# Mutating a nanobody against a Pseudomonas AraC family regulator

The nanobody studied here covers a largely helical surface of an AraC family transcriptional regulator from Pseudomonas, where leucines lie among polar and charged side chains. All structures are computed rather than measured, so every effect on binding is a prediction.

Target sequence: MAQLQQTVALAPASEPRKSATGGLSPQRERQVKLLILERLGESLEVTELARACSLSRSHFSRAFKCSTGLSPQDWIRKQRIARAKLLIQHTDMSLTQISLECGFCDQAHFCHMFTRSEGINPFAWRCQVMREPKTSRPRHVPF

Starting nanobody: DVQLVESGGGLVQPGGSLRLSCAASESIASIPGMAWYRQGPGEQRELVAVINSEGTIYYADSVKGRFTISRDNAKNMVYLLMSNLRPEDTAVYYCNRGIGGPWGQGTQVTVSS

Here is the predicted structure of the unmutated complex.
């Protein structure tokens, strides 16, 4: 969503304070998650995310973890792995291409993180989830 | 035998909008990913967008910010809202659950000035 600009979220001044429970407000949580997902394939700095929420880095990290159960870095990694699984299932992209599309620095790092997350390397995972019709080449244009 | 039927294509001027629909013959609630692909004249079929059952979405760079994919599991529908269309978006659009097929007839989108 490169053209989604800045905020459709409520202005900070319309909130009574930071989250009453120590986490992010629902609006800020949605906003920052959308920002992460939009830029997932790029370098993504936690400090920048904190600034988008008008919080210090340390405060943002605590609030994000309170709201989501994961640190910002861990949540980002989870989303990158989820995107990689989609690309494995839906494209003929090489593992190198997938790693770059998902924001990993290289294929080796991607394979490492994927394996830690899924228990098997991404090549084996592809074979396991695509055993039937997905092992064939795409058909020619039907017309 | 899951059948997917694409509709909503047509002729539109540059800058226009269209909404494509994909009707599934069976429940899509358990299908991990539903996707839109397109194939232009003389080109290979390429992924446009995919949405999984948890709402995770991926868009190809060429359509980011202009297209929106969504799914309605209760109605067994997948949608592609296309905005700010360009001549380069001219293609047959296909809905599918993976690259292995089978592929339907698709729906033609033509963007011409």
């Amino acid at each position: 969503m490169a053209q989604l600009q800045q905020t459709v979220a409520l202005a900070p001044a319309s909130e009574p304070r930071k989250s009453a429970t120590g986490g992010l407000s629902p609006q800020r949580e949605r906003q920052v998650k959308l920002l992460i997902l939009e830029r997932l394939g790029e370098s993504l700095e936690v400090t920048e995310l904190a600034r988008a929420c008008s919080l210090s880095r340390s405060h943002f990290s605590r609030a994000f973890k309170c709201s989501t159960g994961l640190s910002p870095q861990d949540w980002i990694r989870k989303q990158r792995i989820a995107r990689a699984k989609l690309l494995i299932q839906h494209t003929d992209m090489s593992l190198t291409q997938i790693s770059l599309e998902c924001g990993f620095c290289d294929q080796a790092h991607f394979c490492h993180m994927f394996t830690r997350s899924e228990g098997i390397n991404p090549f084996a995972w592809r074979c396991q989830v695509m055993r039937e019709p997905k092992t064939s080449r795409p058909r020619h244009v039907p017309f | 035998d899951v059948q997917l039927v694409e509709s909503g294509g047509g002729l539109v001027q540059p800058g226009g909008s269209l909404r494509l629909s994909c009707a599934a013959s069976e429940s899509i609630a358990s299908i991990p990913g539903m996707a839109w692909y397109r194939q232009g004249p003389g080109e290979q079929r390429e992924l446009v967008a995919v949405i999984n059952s948890e709402g995770t979405i991926y868009y190809a760079d060429s359509v980011k910010g202009r297209f929106t994919i969504s799914r309605d599991n209760a109605k067994n529908m997948v949608y592609l809202l296309m905005s700010n269309l360009r001549p380069e978006d001219t293609a047959v659009y296909y809905c599918n659950r993976g690259i292995g097929g089978p592929w339907g007839q698709g729906t033609q989108v033509t963007v011409s000035s």

Residues are numbered sequentially along each chain, without an antibody numbering scheme. Initially, binder Ala35, Tyr37, Leu47, Val50 and Ile99 surround target His90, while the CDR2 loop lies against target Arg83, Leu86, Leu87 and Glu101. Each variant is made from the working design, the best one so far.

## Pro32 to Asn

Modelled binding rises when Pro32 in CDR1 becomes Asn. Both residues only graze target Gln89, so the contacts do not explain the gain, although the binder shifts position. This variant becomes the working design.

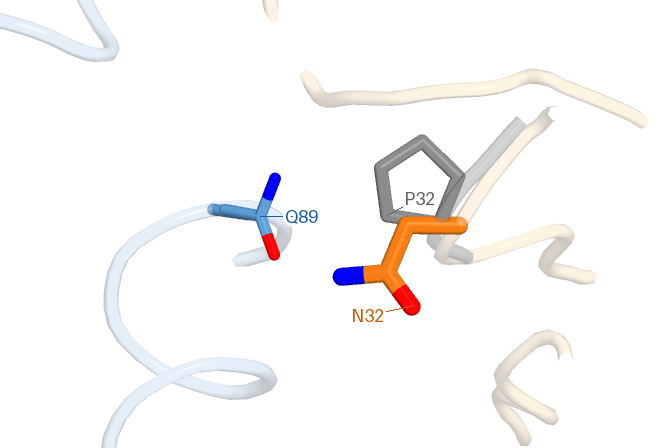
Pro32 to Asn near target Gln89, with the old binder overlaid on the new pose, the old side chain gray, the new one orange and the target blue. In every panel, a dashed line is a polar contact in that particular model; the discussion ignores those that don't recur across predictions.

## Arg97 to Thr

Arg97 to Thr in CDR3 maintains about the same predicted affinity. Arginine rests against target Lys134, whereas threonine just brushes target His90. Relief of charge repulsion may offset the lost packing. The working design keeps Arg97.

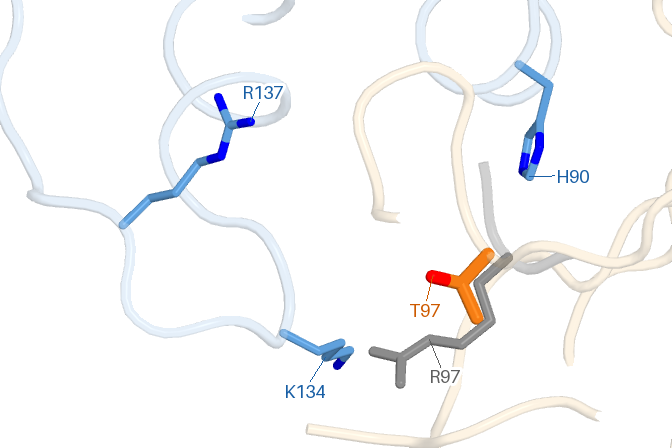
Arg97 to Thr, with target His90, Lys134 and Arg137.

## Ala35 to Val

Judged against the working design, the Ala35 to Val variant has a looser predicted hold. This CDR1 alanine sits against target His90, but valine scarcely reaches it. The binder shifts, and although its Asn32 now meets His90, Tyr37 and Leu47 lose that contact. The branched side chain probably fits poorly here.

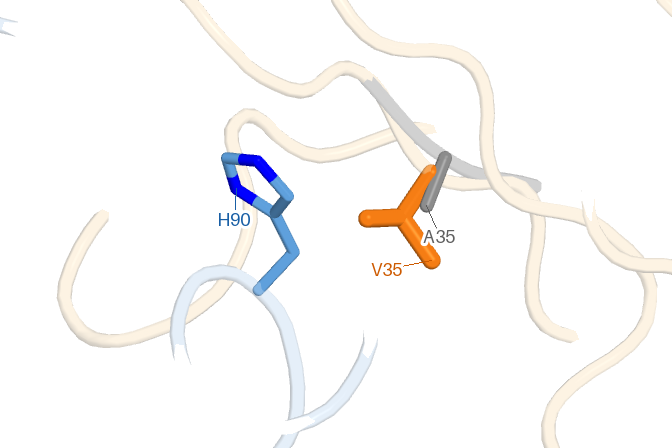
Ala35 to Val beside target His90, with the old binder overlaid on the new pose.

## Thr56 to Asn

For predicted binding, Thr56 to Asn in CDR2 is highly beneficial. Threonine contacts target Leu86; asparagine instead lies against target Leu37 and Arg83 and hydrogen bonds to Arg83, Gln79 and the Gln79 backbone. Its amide, both donor and acceptor, seems well matched to these partners.

As the pose adjusts, the backbone of binder Ile57 also bonds to Arg83, while binder Tyr58 gives up its Arg83 contact and its hydrogen bond to target Glu101. Asn56 is carried forward.

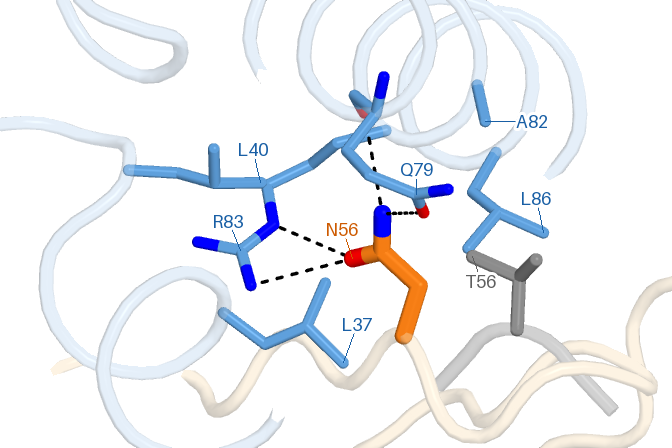
Thr56 to Asn, with target Leu37, Gln79, Arg83 and Leu86.

## Gly98 to Asn

In the model, Gly98 to Asn in CDR3 sends binding sharply downward. Glycine skims target Gln89 and His90, and asparagine adds only a faint contact with target Glu132. Binder Asn56 loses its packing against target Arg83, suggesting a disturbance that spreads to CDR2.

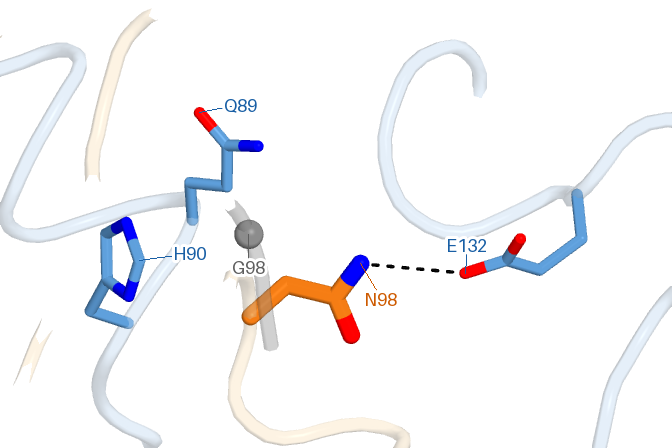
Gly98 to Asn, with target Gln89, His90 and Glu132.

## Asn56 to Glu

Asn56 to Glu greatly worsens predicted affinity. No reliable pose emerges to compare with asparagine's bonds to target Gln79 and Arg83. Glutamate could in principle pair with arginine, but it is longer and cannot donate hydrogen bonds, which may break that network.

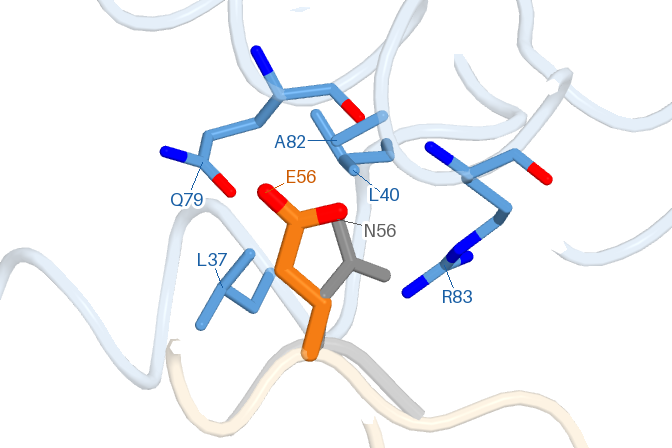
Asn56 to Glu overlaid on the earlier pose, with target Leu37, Gln79 and Arg83.

## Asn56 to Tyr

The Asn56 to Tyr variant is expected to hold the target far more loosely than the working design. Its placement is uncertain, but the large ring plausibly cannot fit where the amide meets target Leu37, Gln79 and Arg83.

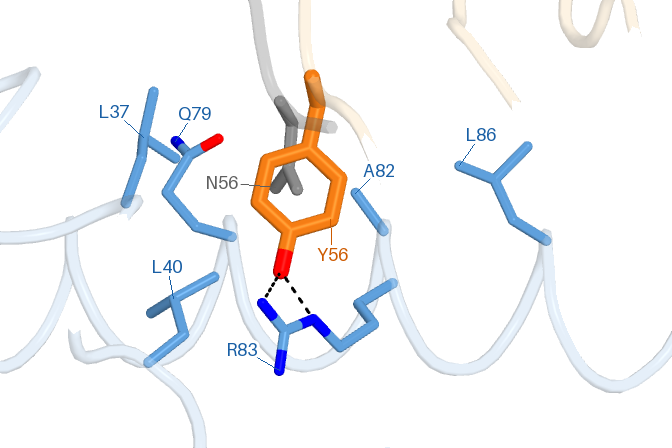
Asn56 to Tyr, with target Leu37, Gln79, Arg83 and Leu86.

## Asn96 to Gly

Asn96 to Gly in CDR3 is strongly detrimental to computed binding. A glancing contact with target His90 disappears and the binder moves. Its Tyr58 regains packing with target Arg83 and a bond to Glu101, but its Asn56 loses target Leu37 and the bonds to Arg83 and the Gln79 backbone. Asn96 may therefore support the pose indirectly.

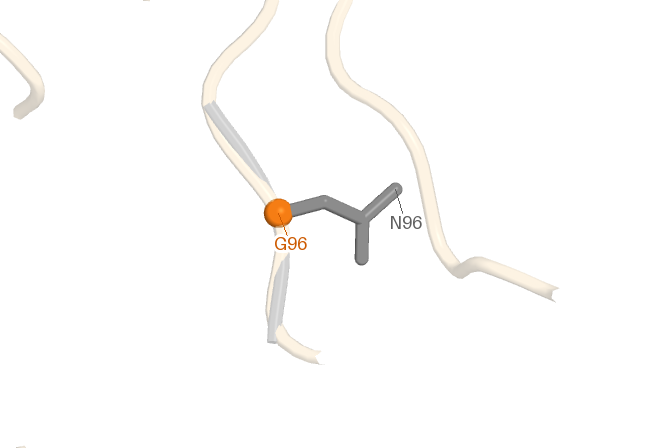
Asn96 to Gly, with the old binder overlaid on the new pose and no target residue near enough to draw.

## Glu54 to Leu

After Glu54 to Leu in CDR2, modelled binding falls steeply. Glutamate forms a salt bridge with target Lys78 and a hydrogen bond to target Gln79. The variant cannot be placed reliably, but a leucine side chain can make neither interaction, a likely reason for the loss.

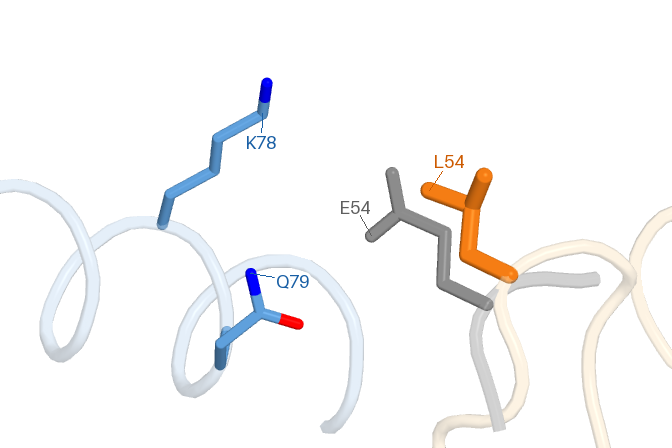
Glu54 to Leu, with target Lys78 and Gln79.

## Gly98 to Ser

With Gly98 to Ser, predicted affinity is much worse. Serine, like glycine, only brushes target Gln89 and His90. The pose shifts, giving binder Asn32 a hydrogen bond to Gln89 but costing binder Asn56 its packing against target Leu37 and Arg83. Both replacements of Gly98 disturb Asn56, so the loop may need glycine's small size or backbone freedom.

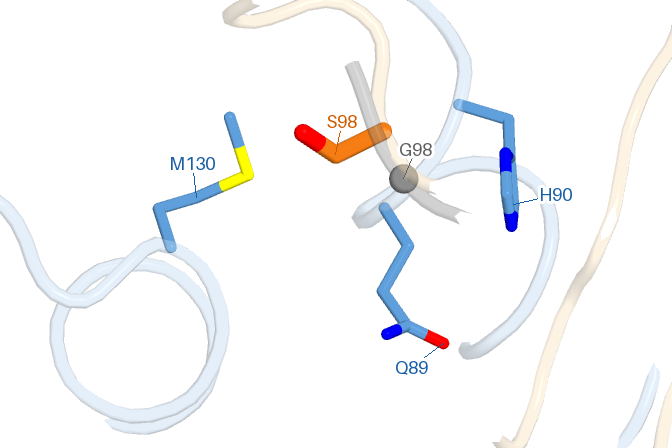
Gly98 to Ser, with target Gln89, His90 and Met130.

## Tyr58 to Leu

Compared with the working design, the Tyr58 to Leu variant has a much looser modelled grip. Tyrosine spans target Leu87 and Glu101; leucine keeps Leu87 but trades Glu101 for Arg83. The backbone of binder Gly33 gains a bond to target His90, yet binder Asn56 loses target Leu37 and its bonds to Arg83 and the Gln79 backbone. The ring may help position CDR2.

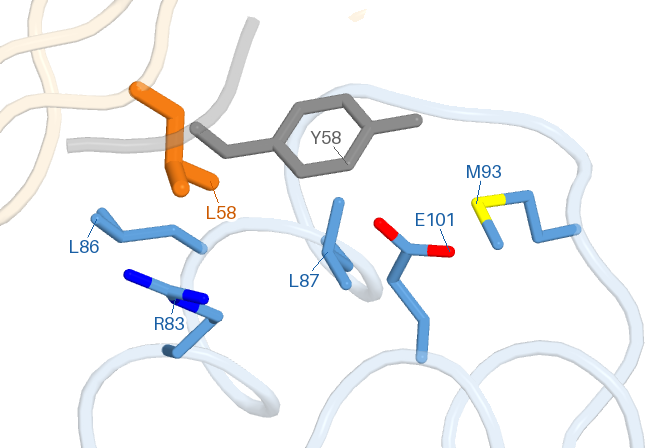
Tyr58 to Leu, with target Arg83, Leu87 and Glu101.

## Asn52 to Asp

As far as predicted binding goes, Asn52 to Asp in CDR2 is very detrimental. Both residues rest on target Leu86, a nonpolar neighbour that probably suits a charge poorly. In the shifted pose, binder Tyr58 recovers its original interactions with target Arg83 and Glu101, while binder Asn56 loses target Leu37 and its bonds to Gln79.

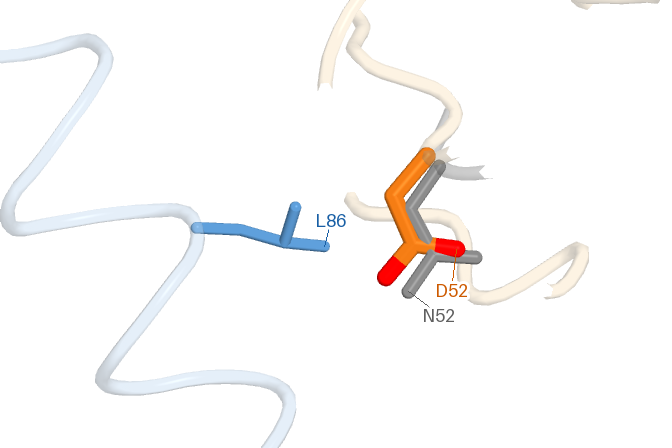
Asn52 to Asp beside target Leu86, with the old binder overlaid on the new pose.

## Ala35 to Asn

Per the model, Ala35 to Asn moves binding far below that of the working design. Alanine touches target His90 only lightly at this stage, and the variant has no dependable pose. Together with the valine result, this suggests little room for a larger side chain.

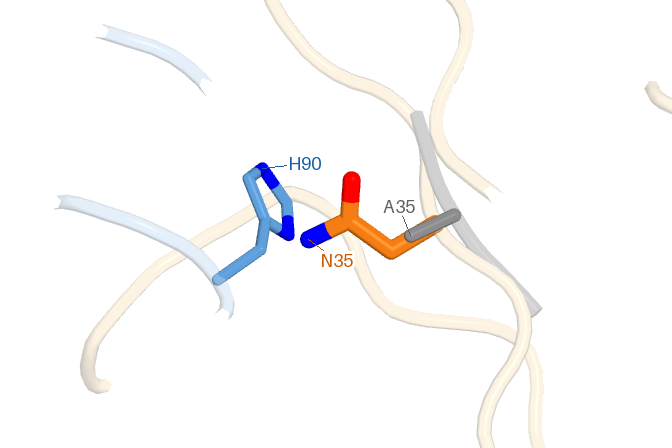
Ala35 to Asn overlaid on the earlier pose, beside target His90.

## Asn56 to Val

Asn56 to Val worsens predicted affinity. In a shifted pose, valine nestles against target Gln79, Ala82, Arg83 and Leu86 but makes none of asparagine's hydrogen bonds. Compact packing may explain why it costs less than glutamate or tyrosine. Asn56 stays.

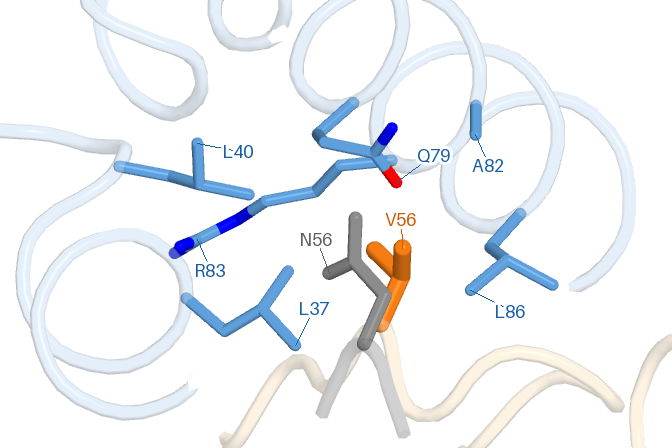
Asn56 to Val, with target Gln79, Ala82, Arg83 and Leu86.

## Ile57 to Phe

The Ile57 to Phe variant has a firmer predicted hold than the working design. Both residues hydrogen bond to target Arg83 through the backbone, but the ring also reaches target Leu37 and Glu38. This added surface apparently outweighs the packing that binder Asn56 loses with Arg83 as the pose adjusts. Phe57 joins the working design.

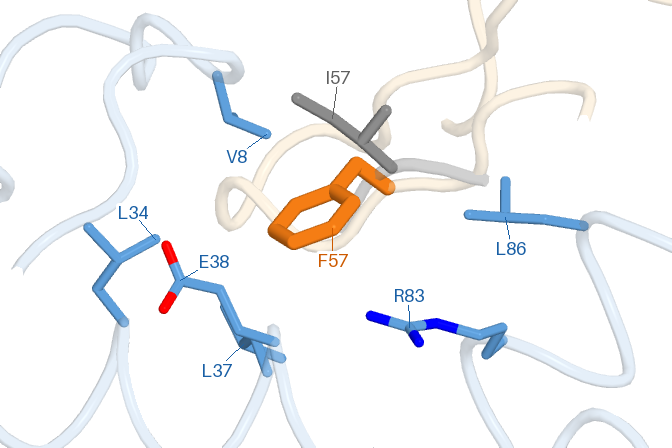
Ile57 to Phe, with target Leu34, Leu37, Glu38 and Arg83.

## Ile99 to Leu

For computed binding, Ile99 to Leu in CDR3 is roughly neutral. Isoleucine contacts target His90, Thr91 and Met130, and its backbone bonds to that of target Gln89. Leucine, in a shifted pose, simply lies against Gln89 and Met130. The contacts do not explain why this costs so little. Ile99 is retained.

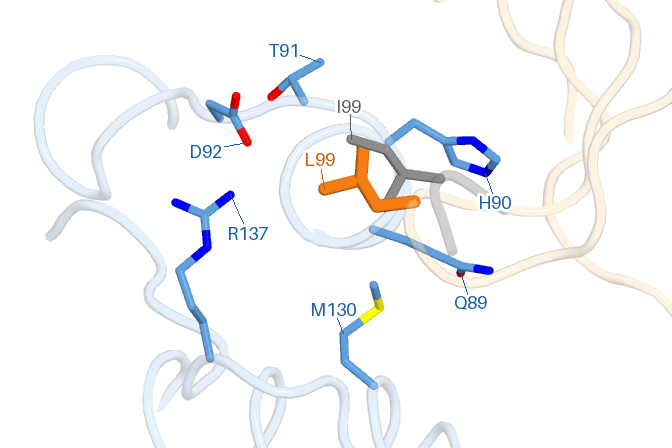
Ile99 to Leu, with target Gln89, His90, Thr91 and Met130.

## Tyr58 to Lys

Following Tyr58 to Lys, modelled binding drops sharply. Tyrosine covers target Leu87 and Glu101, whereas the variant finds no trustworthy pose. A possible charge pair with Glu101 seems a poor substitute for the broad, rigid ring.

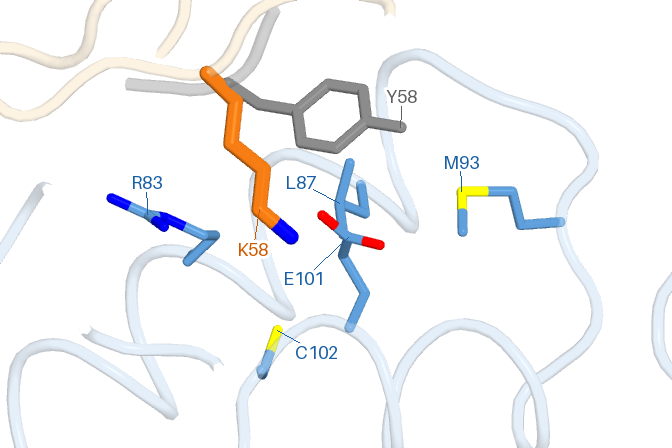
Tyr58 to Lys overlaid on the earlier pose, with target Arg83, Leu87 and Glu101.

## Pro32 to Asn, Thr56 to Asn and Ile57 to Phe together

The best design carries these three mutations and is predicted to bind far better than the starting nanobody, with a confidently modelled interface.

Final sequence: DVQLVESGGGLVQPGGSLRLSCAASESIASINGMAWYRQGPGEQRELVAVINSEGNFYYADSVKGRFTISRDNAKNMVYLLMSNLRPEDTAVYYCNRGIGGPWGQGTQVTVSS

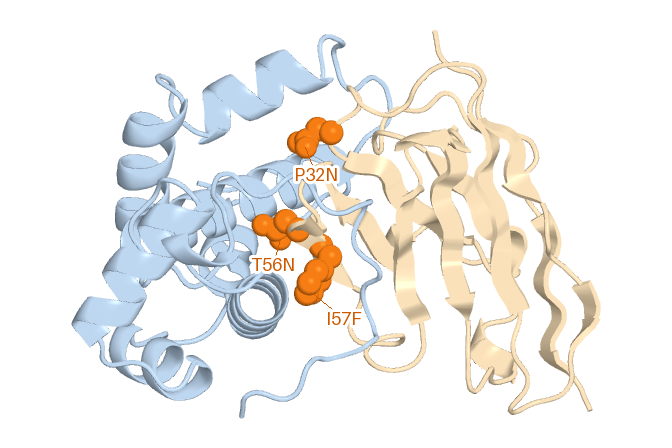
The final complex, with the target pale blue, the binder pale orange and the mutated side chains as orange spheres.

For this target, the predictions favor a CDR2 that combines precise polar contacts with aromatic packing. Binder position 56 calls for a compact amide bonding to target Gln79 and Arg83, position 54 for an acid facing target Lys78, and position 52 for a neutral residue on target Leu86. Rings suit position 57, against target Leu37 and Glu38, and position 58, against target Leu87 and Glu101.

Around target His90, the favored design keeps binder Tyr37, Leu47 and Val50, with a small Ala35 and either isoleucine or leucine at 99. Binder Asn32, Asn96 and Gly98 are preferred despite little direct contact. The predictions argue against enlarging positions 35 or 98, placing an acid at 52 or 56, removing the acid at 54 or the ring at 58, and gaining contacts elsewhere at the expense of the Asn56 hydrogen bonds.